Engineer: What is the target?

Analyst: A YlxP-like protein from Euzebya, possibly just one domain of it. The site spans a helix and neighbouring strands.

Engineer: The binder is a nanobody, and both chains are numbered sequentially, without an antibody scheme.

Target: MLAVLVEIDLHIPAARSLKDKRGVIRRLQSRLRDDLRVSVAEIGHQDLWQRCTLGVAIACGNETVGRGVVQDVERIIARAVEVELLDIHVDVVATEEHGFSGSFDPVGDPS

Starting nanobody: DVQLQASGGGSVQAGGSLRLSCVASQNIFIFKVMGWYRQVPGSQRERVALIGDSLIDLAGSVEGRFTISRDNAKNSIYLQMNNLKPEDSAVYYCRAFAKQIYWGQGTQVTVSS

Here is the predicted structure of the unmutated complex.
Amino acid sequence: MLAVLVEIDLHIPAARSLKDKRGVIRRLQSRLRDDLRVSVAEIGHQDLWQRCTLGVAIACGNETVGRGVVQDVERIIARAVEVELLDIHVDVVATEEHGFSGSFDPVGDPS
Amino acid sequence: DVQLQASGGGSVQAGGSLRLSCVASQNIFIFKVMGWYRQVPGSQRERVALIGDSLIDLAGSVEGRFTISRDNAKNSIYLQMNNLKPEDSAVYYCRAFAKQIYWGQGTQVTVSS
């Protein structure tokens, strides 16, 4: 199993309050959830009215599928008129049975 | 301490071509997303093109006419502008981000009919 993790740094140039930002970000999160069925949350800059870091998580069976969904995320973000895409960081995590706790499965092959 | 130097602007007749260059003073691979923006006096700066590791996005008004590319060895991004129209006339800025936003000084593009 693969998890693709995306961190997206945004600028919201027209936001003049936290209320303005929350409206913009909520609409964007809804678009991502509805169109792509991905998990999305605000993970940074919650107290800044013109900045936001979104976290997106994509569960997939192979990297090609996962990166295809990342491209769709990037397209939605890049074309959203209310935000300015500053940066994207993508990380692909493969399950090794011990990625979360560091535990090892006794039958695991280290090769 | 990052500086971006944009160049390649000039005057050209409609239908002509220009190639803009943006050279960074530091290693360009620290910038995951870079882009070109343009601004006409009295208007907001508008996004023209973005480029990242897997991202290429062009504004609808320039799609099919403009191409963005990146050369990490030369610490540069480029905007190839073909079939230029008078409405493409603006100051073009390159942008990068690494913990903060960096803008180039801008290069004027003027397209006469």
């Amino acid at each position: 199993m693969l998890a693709v993790l995306v961190e997206i740094d945004l600028h919201i140039p027209a936001a003049r309050s936290l209320k303005d930002k929350r409206g913009v970000i909520r609409r964007l999160q809804s678009r991502l959830r509805d169109d792509l069925r991905v998990s999305v949350a605000e993970i940074g800059h919650q107290d800044l009215w013109q900045r936001c870091t979104l976290g997106v998580a994509i569960a997939c069976g192979n990297e090609t599928v996962g990166r295809g969904v990342v491209q769709d995320v990037e397209r939605i973000i890049a074309r959203a008129v209310e935000v300015e895409l500053l940066d994207i960081h993508v990380d692909v995590v493969a399950t090794e049975e011990h990625g979360f706790s560091g535990s090892f499965d006794p039958v695991g092959d280290p090769s | 301490d990052v500086q971006l130097q944009a160049s390649g602007g000039g005057s050209v007749q409609a239908g002509g071509s220009l190639r803009l260059s943006c050279v960074a003073s530091q290693n360009i691979f620290i910038f995951k997303v870079m882009g070109w923006y343009r601004q006409v006096p009295g208007s907001q700066r508008e996004r023209v093109a973005l480029i990242g590791d897997s991202l290429i996005d062009l504004a609808g008004s320039v799609e099919g006419r403009f191409t963005i590319s990146r050369d990490n060895a030369k610490n540069s991004i480029y905007l190839q502008m073909n079939n230029l129209k008078p409405e493409d006339s603006a100051v073009y800025y390159c942008r990068a981000f690494a913990k903060q936003i960096y803008w180039g000084q801008g290069t004027q593009v003027t397209v006469s009919s």

How do they meet?

Analyst: The nanobody's CDR2 lies against the helix at target Glu74, Ala78 and Arg79. CDR1 and CDR3 cover the strand around target Leu85 to His89, while framework Tyr37 and Arg47 bond to target Glu84. All structures and outcomes here are computed predictions, and no binding has been measured.

Engineer: Taking the starting design as the template, what does L50D do?

Analyst: The modelled interface deteriorates. The binder's Leu50, in CDR2, only grazes target Ala78 and Leu85, yet the aspartate variant has no reliable pose. A charge is probably costly beside those nonpolar side chains.

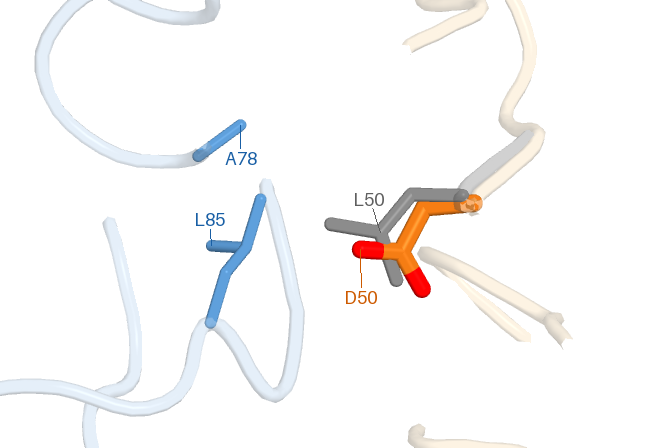
L50D overlaid on the template's pose near Ala78 and Leu85, with the old side chain gray, the new one orange and target residues blue. Only one of the repeated predictions is pictured each time, with dashes for its possible hydrogen bonds; the text follows the consensus of the predictions, so the two can differ.

Engineer: And F29S/D53G?

Analyst: It deteriorates too, and the placement becomes uncertain. Neither CDR1's Phe29 nor CDR2's Asp53 touches the target consistently in the template, so contacts don't explain this.

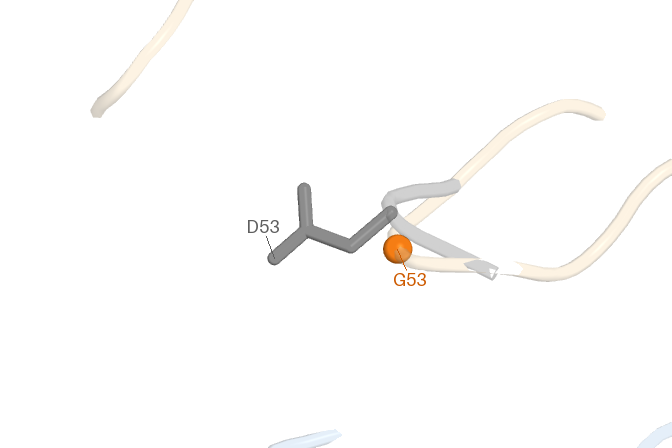
D53G overlaid on the template's pose, with no target residue close enough to draw.

Engineer: What about F97T, in CDR3?

Analyst: The modelled interface gets worse. The binder's Phe97 rests against target Leu86 and Asp87, whereas the threonine variant finds no dependable pose. Threonine is probably too short to cover that surface.

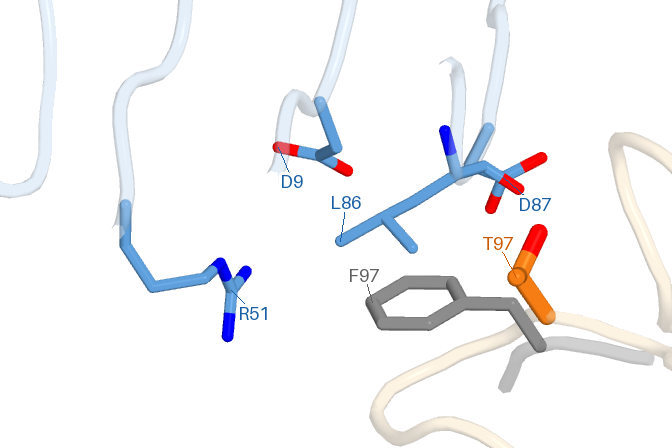
F97T overlaid on the template's pose, near target Asp9, Arg51, Leu86 and Asp87.

Engineer: How does D57N/R95F fare?

Analyst: The interface deteriorates, with no clear docking position. In the template, CDR2's Asp57 forms a salt bridge with target Arg79. CDR3's Arg95 forms one with target Glu84 and hydrogen-bonds to the backbone of Leu85 and Leu86. Both charges go at once, so either loss could be responsible.

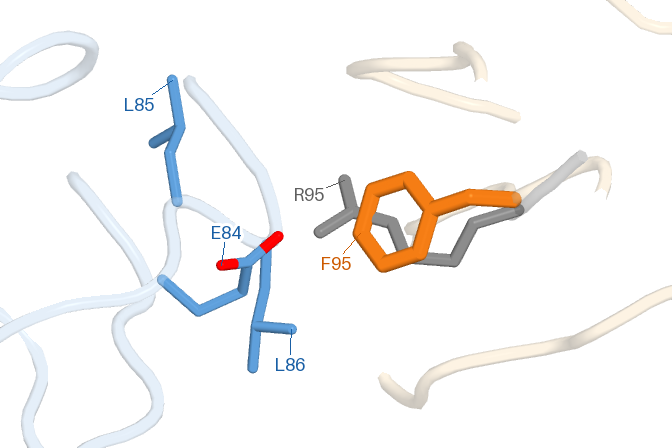
R95F overlaid on the template's pose, beside target Glu84, Leu85 and Leu86.

Engineer: And S54Q/I101D?

Analyst: Here the modelled interface worsens, and the pose is unreliable. CDR2's Ser54 originally hydrogen-bonds to target Glu74, and CDR3's Ile101 lies against target Leu86. Glutamine may be too long, or aspartate may suit the leucine poorly.

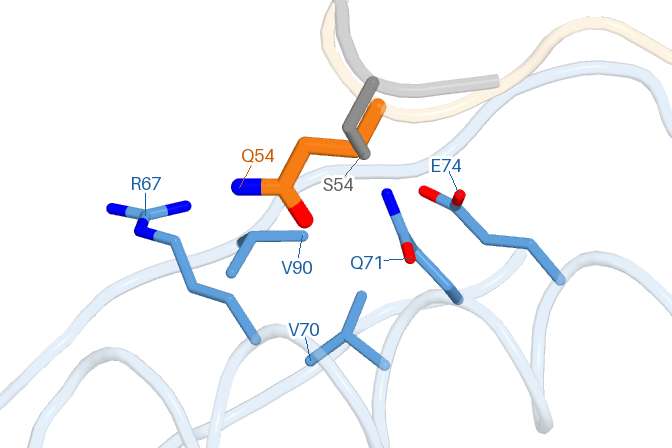
S54Q overlaid on the template's pose, near target Val70, Gln71 and Glu74.

Engineer: What happens with K32R/D57E?

Analyst: The modelled interface improves, and this becomes the template. In CDR1, Arg32 keeps lysine's packing against target Asp87 and His89, adding a salt bridge to Asp87 and a hydrogen bond to the Ile88 backbone. The binder's Glu57 keeps the bridge to target Arg79 and now packs against it too. Both preserve charge while reaching farther, though their contributions can't be separated.

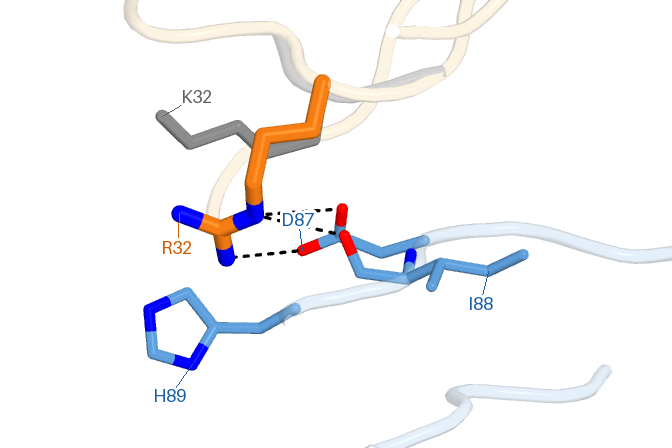
K32R beside target Asp87, Ile88 and His89.

Engineer: What of D53I/S54T, both in CDR2?

Analyst: The interface deteriorates. Like the aspartate, Ile53 makes no lasting contact, and Thr54 keeps serine's hydrogen bond to target Glu74. The contacts leave the decline unexplained.

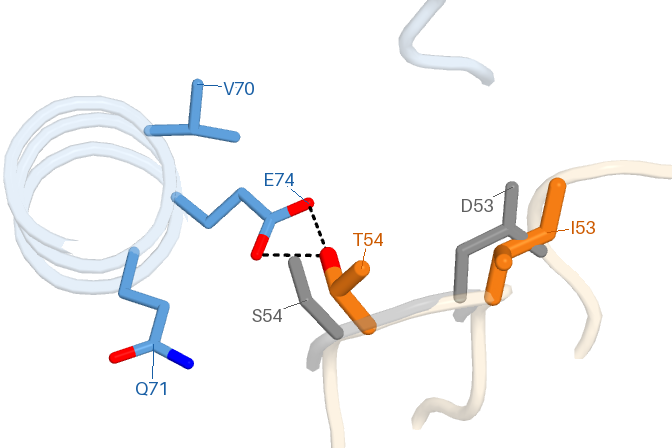
D53I/S54T near target Val70, Gln71 and Glu74.

Engineer: And S54H/R95N?

Analyst: The modelled interface deteriorates sharply, leaving no trustworthy pose. Histidine puts a ring where the binder's small Ser54 bonds to target Glu74. Asparagine may lack Arg95's reach to target Leu86 and the Leu85 backbone. Either could matter.

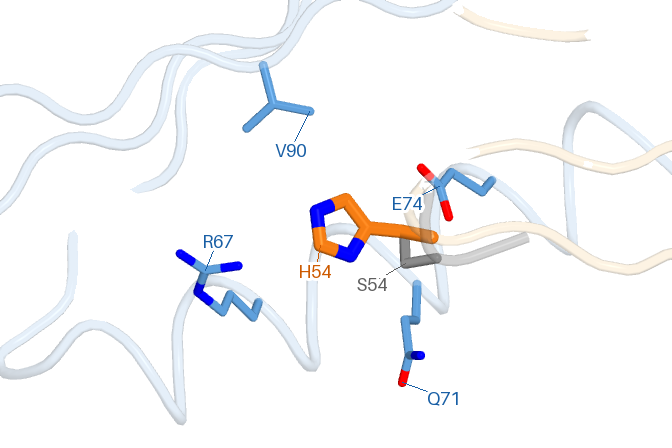
S54H overlaid on the template's pose, near target Gln71, Glu74 and Val90.

Engineer: How about R32N/L55F?

Analyst: The interface gets much worse, and the binder's position is uncertain. Asn32 cannot reproduce arginine's salt bridge to target Asp87. In CDR2, phenylalanine might also crowd the spot where Leu55 meets target Glu74 and Ala78.

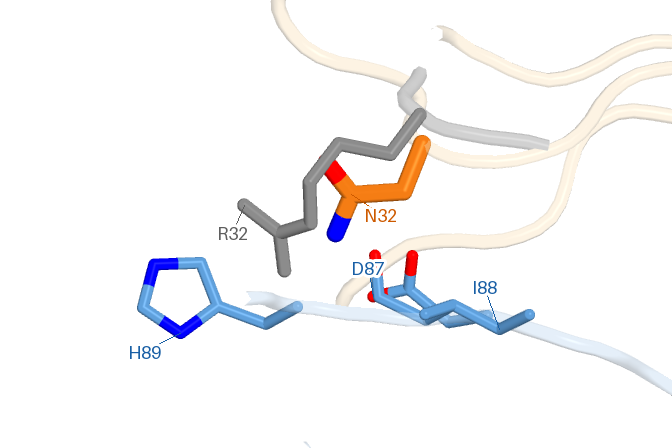
R32N overlaid on the template's pose, beside target Asp87, Ile88 and His89.

Engineer: What does V33M/R95Y give?

Analyst: A large deterioration, without a settled pose. CDR1's compact Val33 sits against target Leu85, Asp87 and Ile88, and Arg95 bonds to the same strand. A longer chain at 33 or an uncharged ring at 95 could spoil that fit.

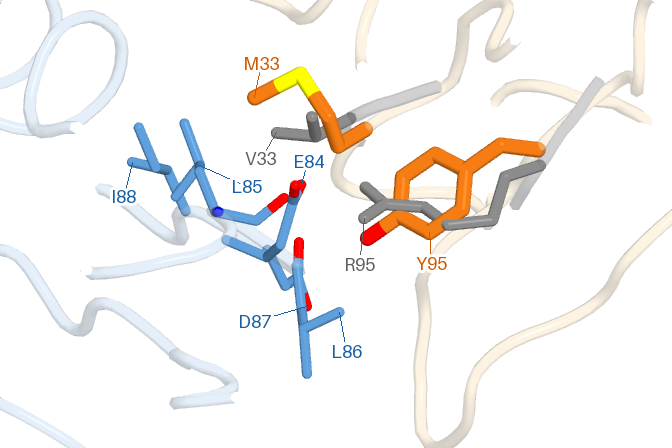
V33M/R95Y overlaid on the template's pose, along target Glu84 to Ile88.

Engineer: And D53I/L55I?

Analyst: The modelled interface improves, making this the new template. The binder's Ile53 now packs against target Ile88. Ile55 lies along target Gln71, Glu74 and Arg75, where leucine touched Glu74 and Ala78. The backbone of binder residues 53 to 55 gains hydrogen bonds to Glu74, Ser54 reaches target Gln71, and Val33 trades target Ile88 for Leu86. Since Ile53 made no steady contact alongside Thr54, its role seems to depend on its neighbours.

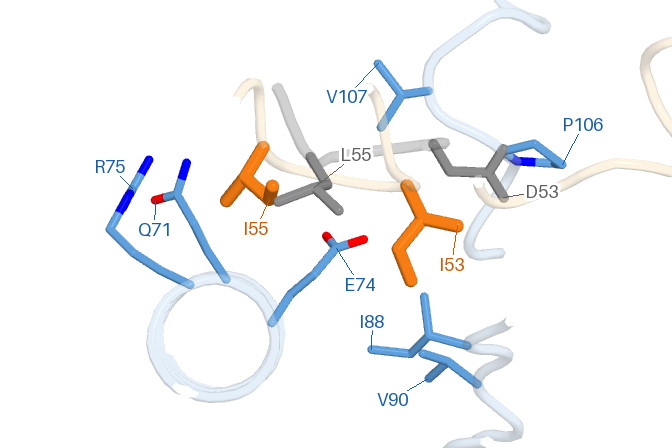
D53I/L55I near target Gln71, Glu74, Arg75 and Ile88.

Engineer: What about I55N alone?

Analyst: The interface deteriorates markedly. Asn55 keeps the backbone bond to target Glu74 and adds hydrogen bonds to Glu74 and the Gln71 backbone, but loses isoleucine's packing along the helix. The binder's Arg95 also loses its salt bridge to target Glu84. The extra hydrogen bonds apparently don't make up for these losses.

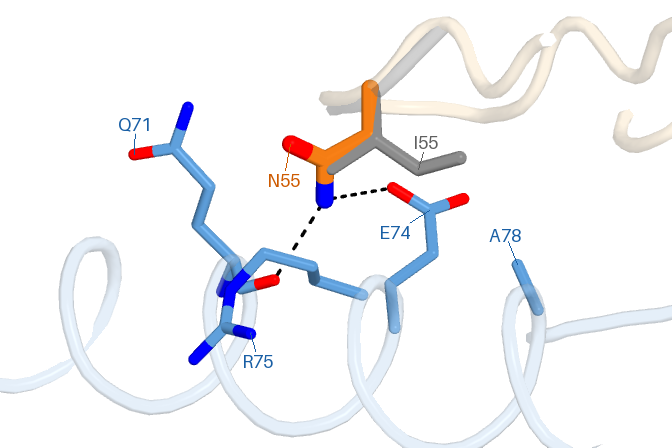
I55N beside target Gln71, Glu74, Arg75 and Ala78.

Engineer: And L50F/R95L?

Analyst: The modelled interface is far worse, with no convincing pose. Phenylalanine enlarges a binder residue that only brushes target Ala78 and Leu85. Leucine's side chain cannot supply Arg95's bonds to target Glu84 and the Leu85 backbone, a plausible but unisolated cause.

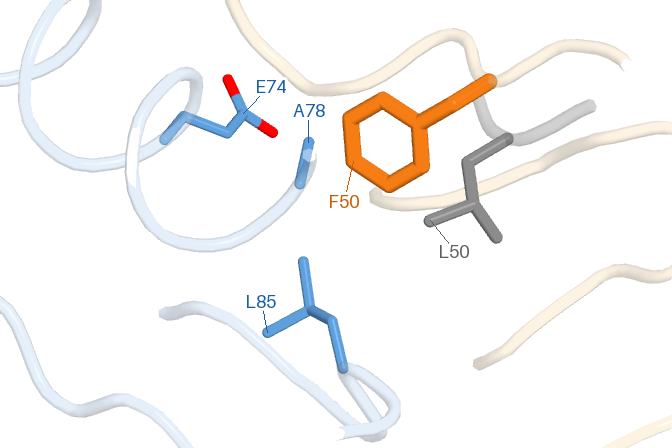
L50F near target Glu74, Ala78 and Leu85.

Engineer: What does G52E do in CDR2?

Analyst: The interface deteriorates severely, and no reliable pose emerges. The binder's Gly52 lies just within reach of target Glu74. Glutamate probably brings both crowding and charge repulsion there.

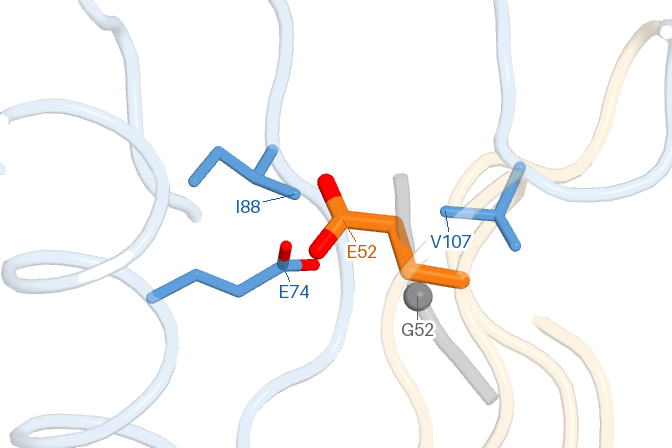
G52E overlaid on the template's pose, near target Glu74, Ile88 and Val107.

Engineer: And F29H/R32L, in CDR1?

Analyst: The modelled interface worsens greatly, and the docking becomes uncertain. The binder's Phe29 has no regular contact to lose, while Arg32 pairs with target Asp87 and leans on His89. Losing that charge is the more visible explanation, though His29 could disturb the loop.

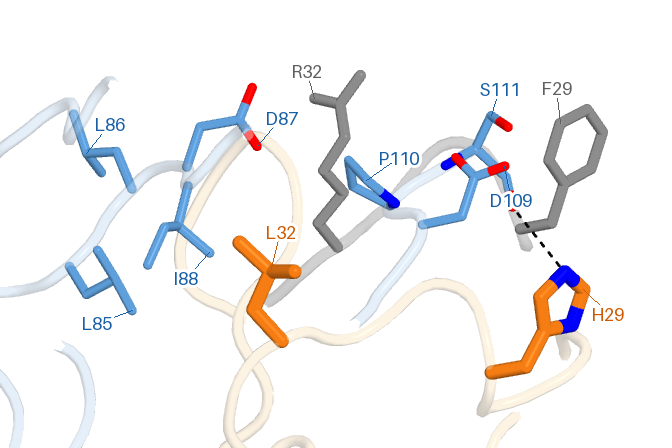
F29H/R32L near target Leu85 to Ile88 and Asp109 to Ser111.

Engineer: How does F97Y fare?

Analyst: The modelled interface improves, and the template takes this mutation. The binder's Phe97 packs against target Asp9, Arg51, Leu86 and Asp87. Tyrosine keeps the ring against Asp9, Leu86 and Asp87, and hydrogen-bonds to Arg51. Its hydroxyl seems to suit the polar rim of this patch.

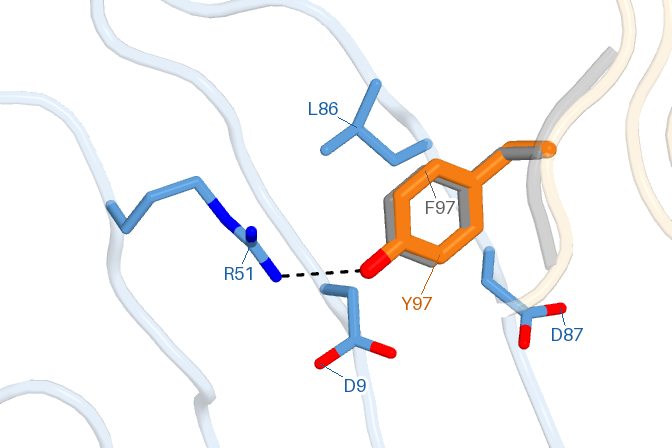
F97Y among target Asp9, Arg51, Leu86 and Asp87.

Engineer: What about G52V/Y97F?

Analyst: The interface deteriorates substantially. Phe97 gives up target Asp9 and the bond to Arg51. Val52 presses against target Glu74, while the binder's Ile53 loses its backbone bond there and Leu50 leaves target Leu85, although Arg32 gains contact with target Ile88. The drop exceeds what tyrosine gained, suggesting that valine also hurts by displacing CDR2.

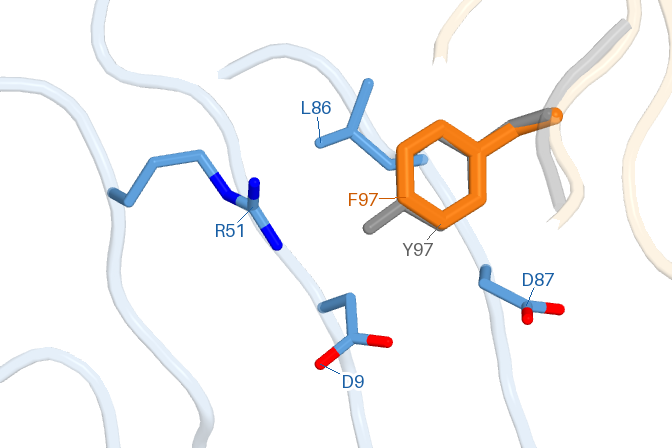
Y97F among target Asp9, Arg51, Leu86 and Asp87.

Engineer: And L50Y/I55P?

Analyst: The modelled interface holds about level, so the template stays. The pose shifts. Where leucine touched target Leu85, Tyr50 also covers Ala78 and Glu84 and bonds to the Leu85 backbone. Pro55 loses isoleucine's hold on target Glu74 and Arg75. The binder's Tyr37 and Arg47 lose their bonds to target Glu84, and Ser54 its bond to Gln71, but Arg47 gains the backbone of target Ala80 and Val83. Gains and losses appear to cancel.

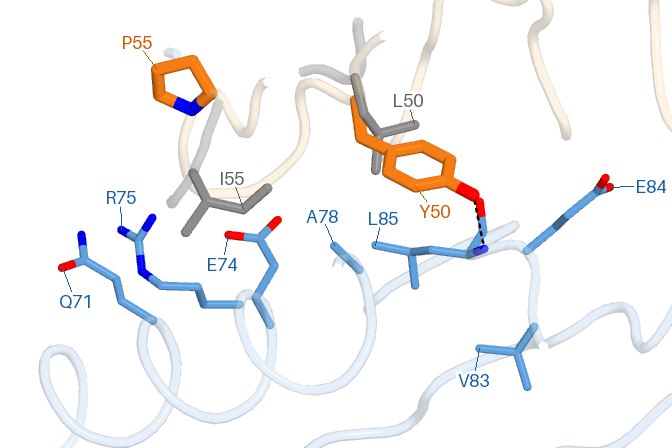
L50Y/I55P near target Glu74, Arg75, Ala78, Glu84 and Leu85.

Engineer: What happens with V33Y/R95W?

Analyst: The interface deteriorates heavily, with no credible pose. The binder's Val33 normally fits against target Leu85 to Asp87, while Arg95 bonds to Glu84 and the Leu85 backbone. Two large rings may crowd this strand, and the salt bridge cannot form.

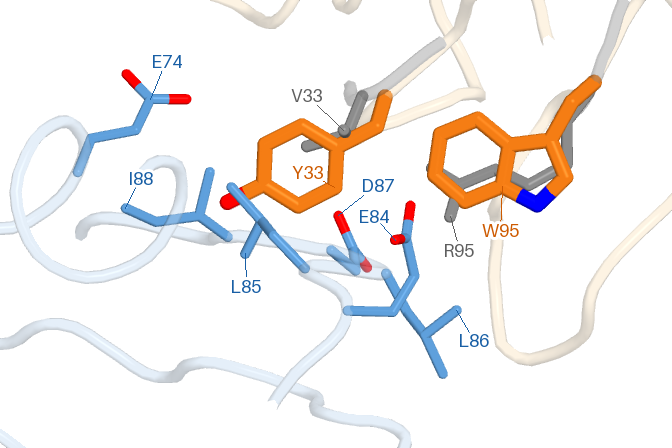
V33Y/R95W overlaid on the template's pose, near target Glu74 and Glu84 to Ile88.

Engineer: Which design is best overall?

Analyst: The one carrying K32R/D53I/L55I/D57E/F97Y. Its modelled interface is greatly improved over the start, and confidently predicted.

Its sequence is: DVQLQASGGGSVQAGGSLRLSCVASQNIFIFRVMGWYRQVPGSQRERVALIGISIIELAGSVEGRFTISRDNAKNSIYLQMNNLKPEDSAVYYCRAYAKQIYWGQGTQVTVSS

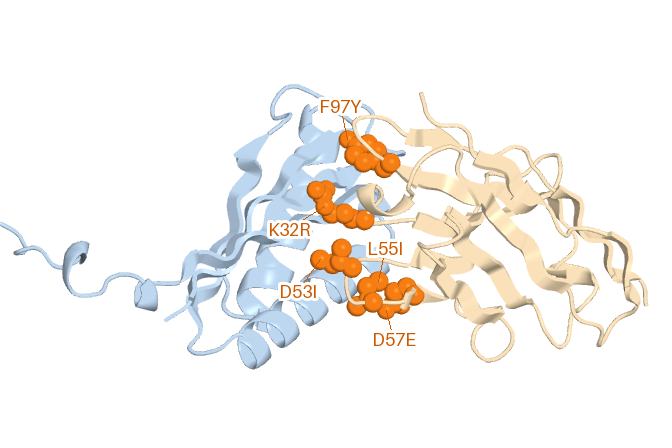
The whole final complex, with the target pale blue, the binder pale orange and the changed side chains as orange spheres.

Engineer: So what does this target want from a binder?

Analyst: Along the target's strand, the predictions favor binder arginines at 32 and 95, facing Asp87 and Glu84, with Tyr37 and Arg47 also holding Glu84. Every variant replacing either Arg32 or Arg95 deteriorates, though each carries a second mutation. Compact Val33 and Ile101 cover target Leu86, and position 97 does best with tyrosine, whose ring packs there and whose hydroxyl reaches target Arg51.

At the helix, they favor a CDR2 whose backbone can bond to target Glu74: glycine at 52, serine at 54, and isoleucines at 53 and 55 to pack against target Ile88 and the helix. Glutamate at 57 pairs with target Arg79.

The clearest things to avoid are acids at binder positions 50 and 52, threonine in place of the ring at 97, and asparagine at 55, which gains hydrogen bonds at the expense of packing.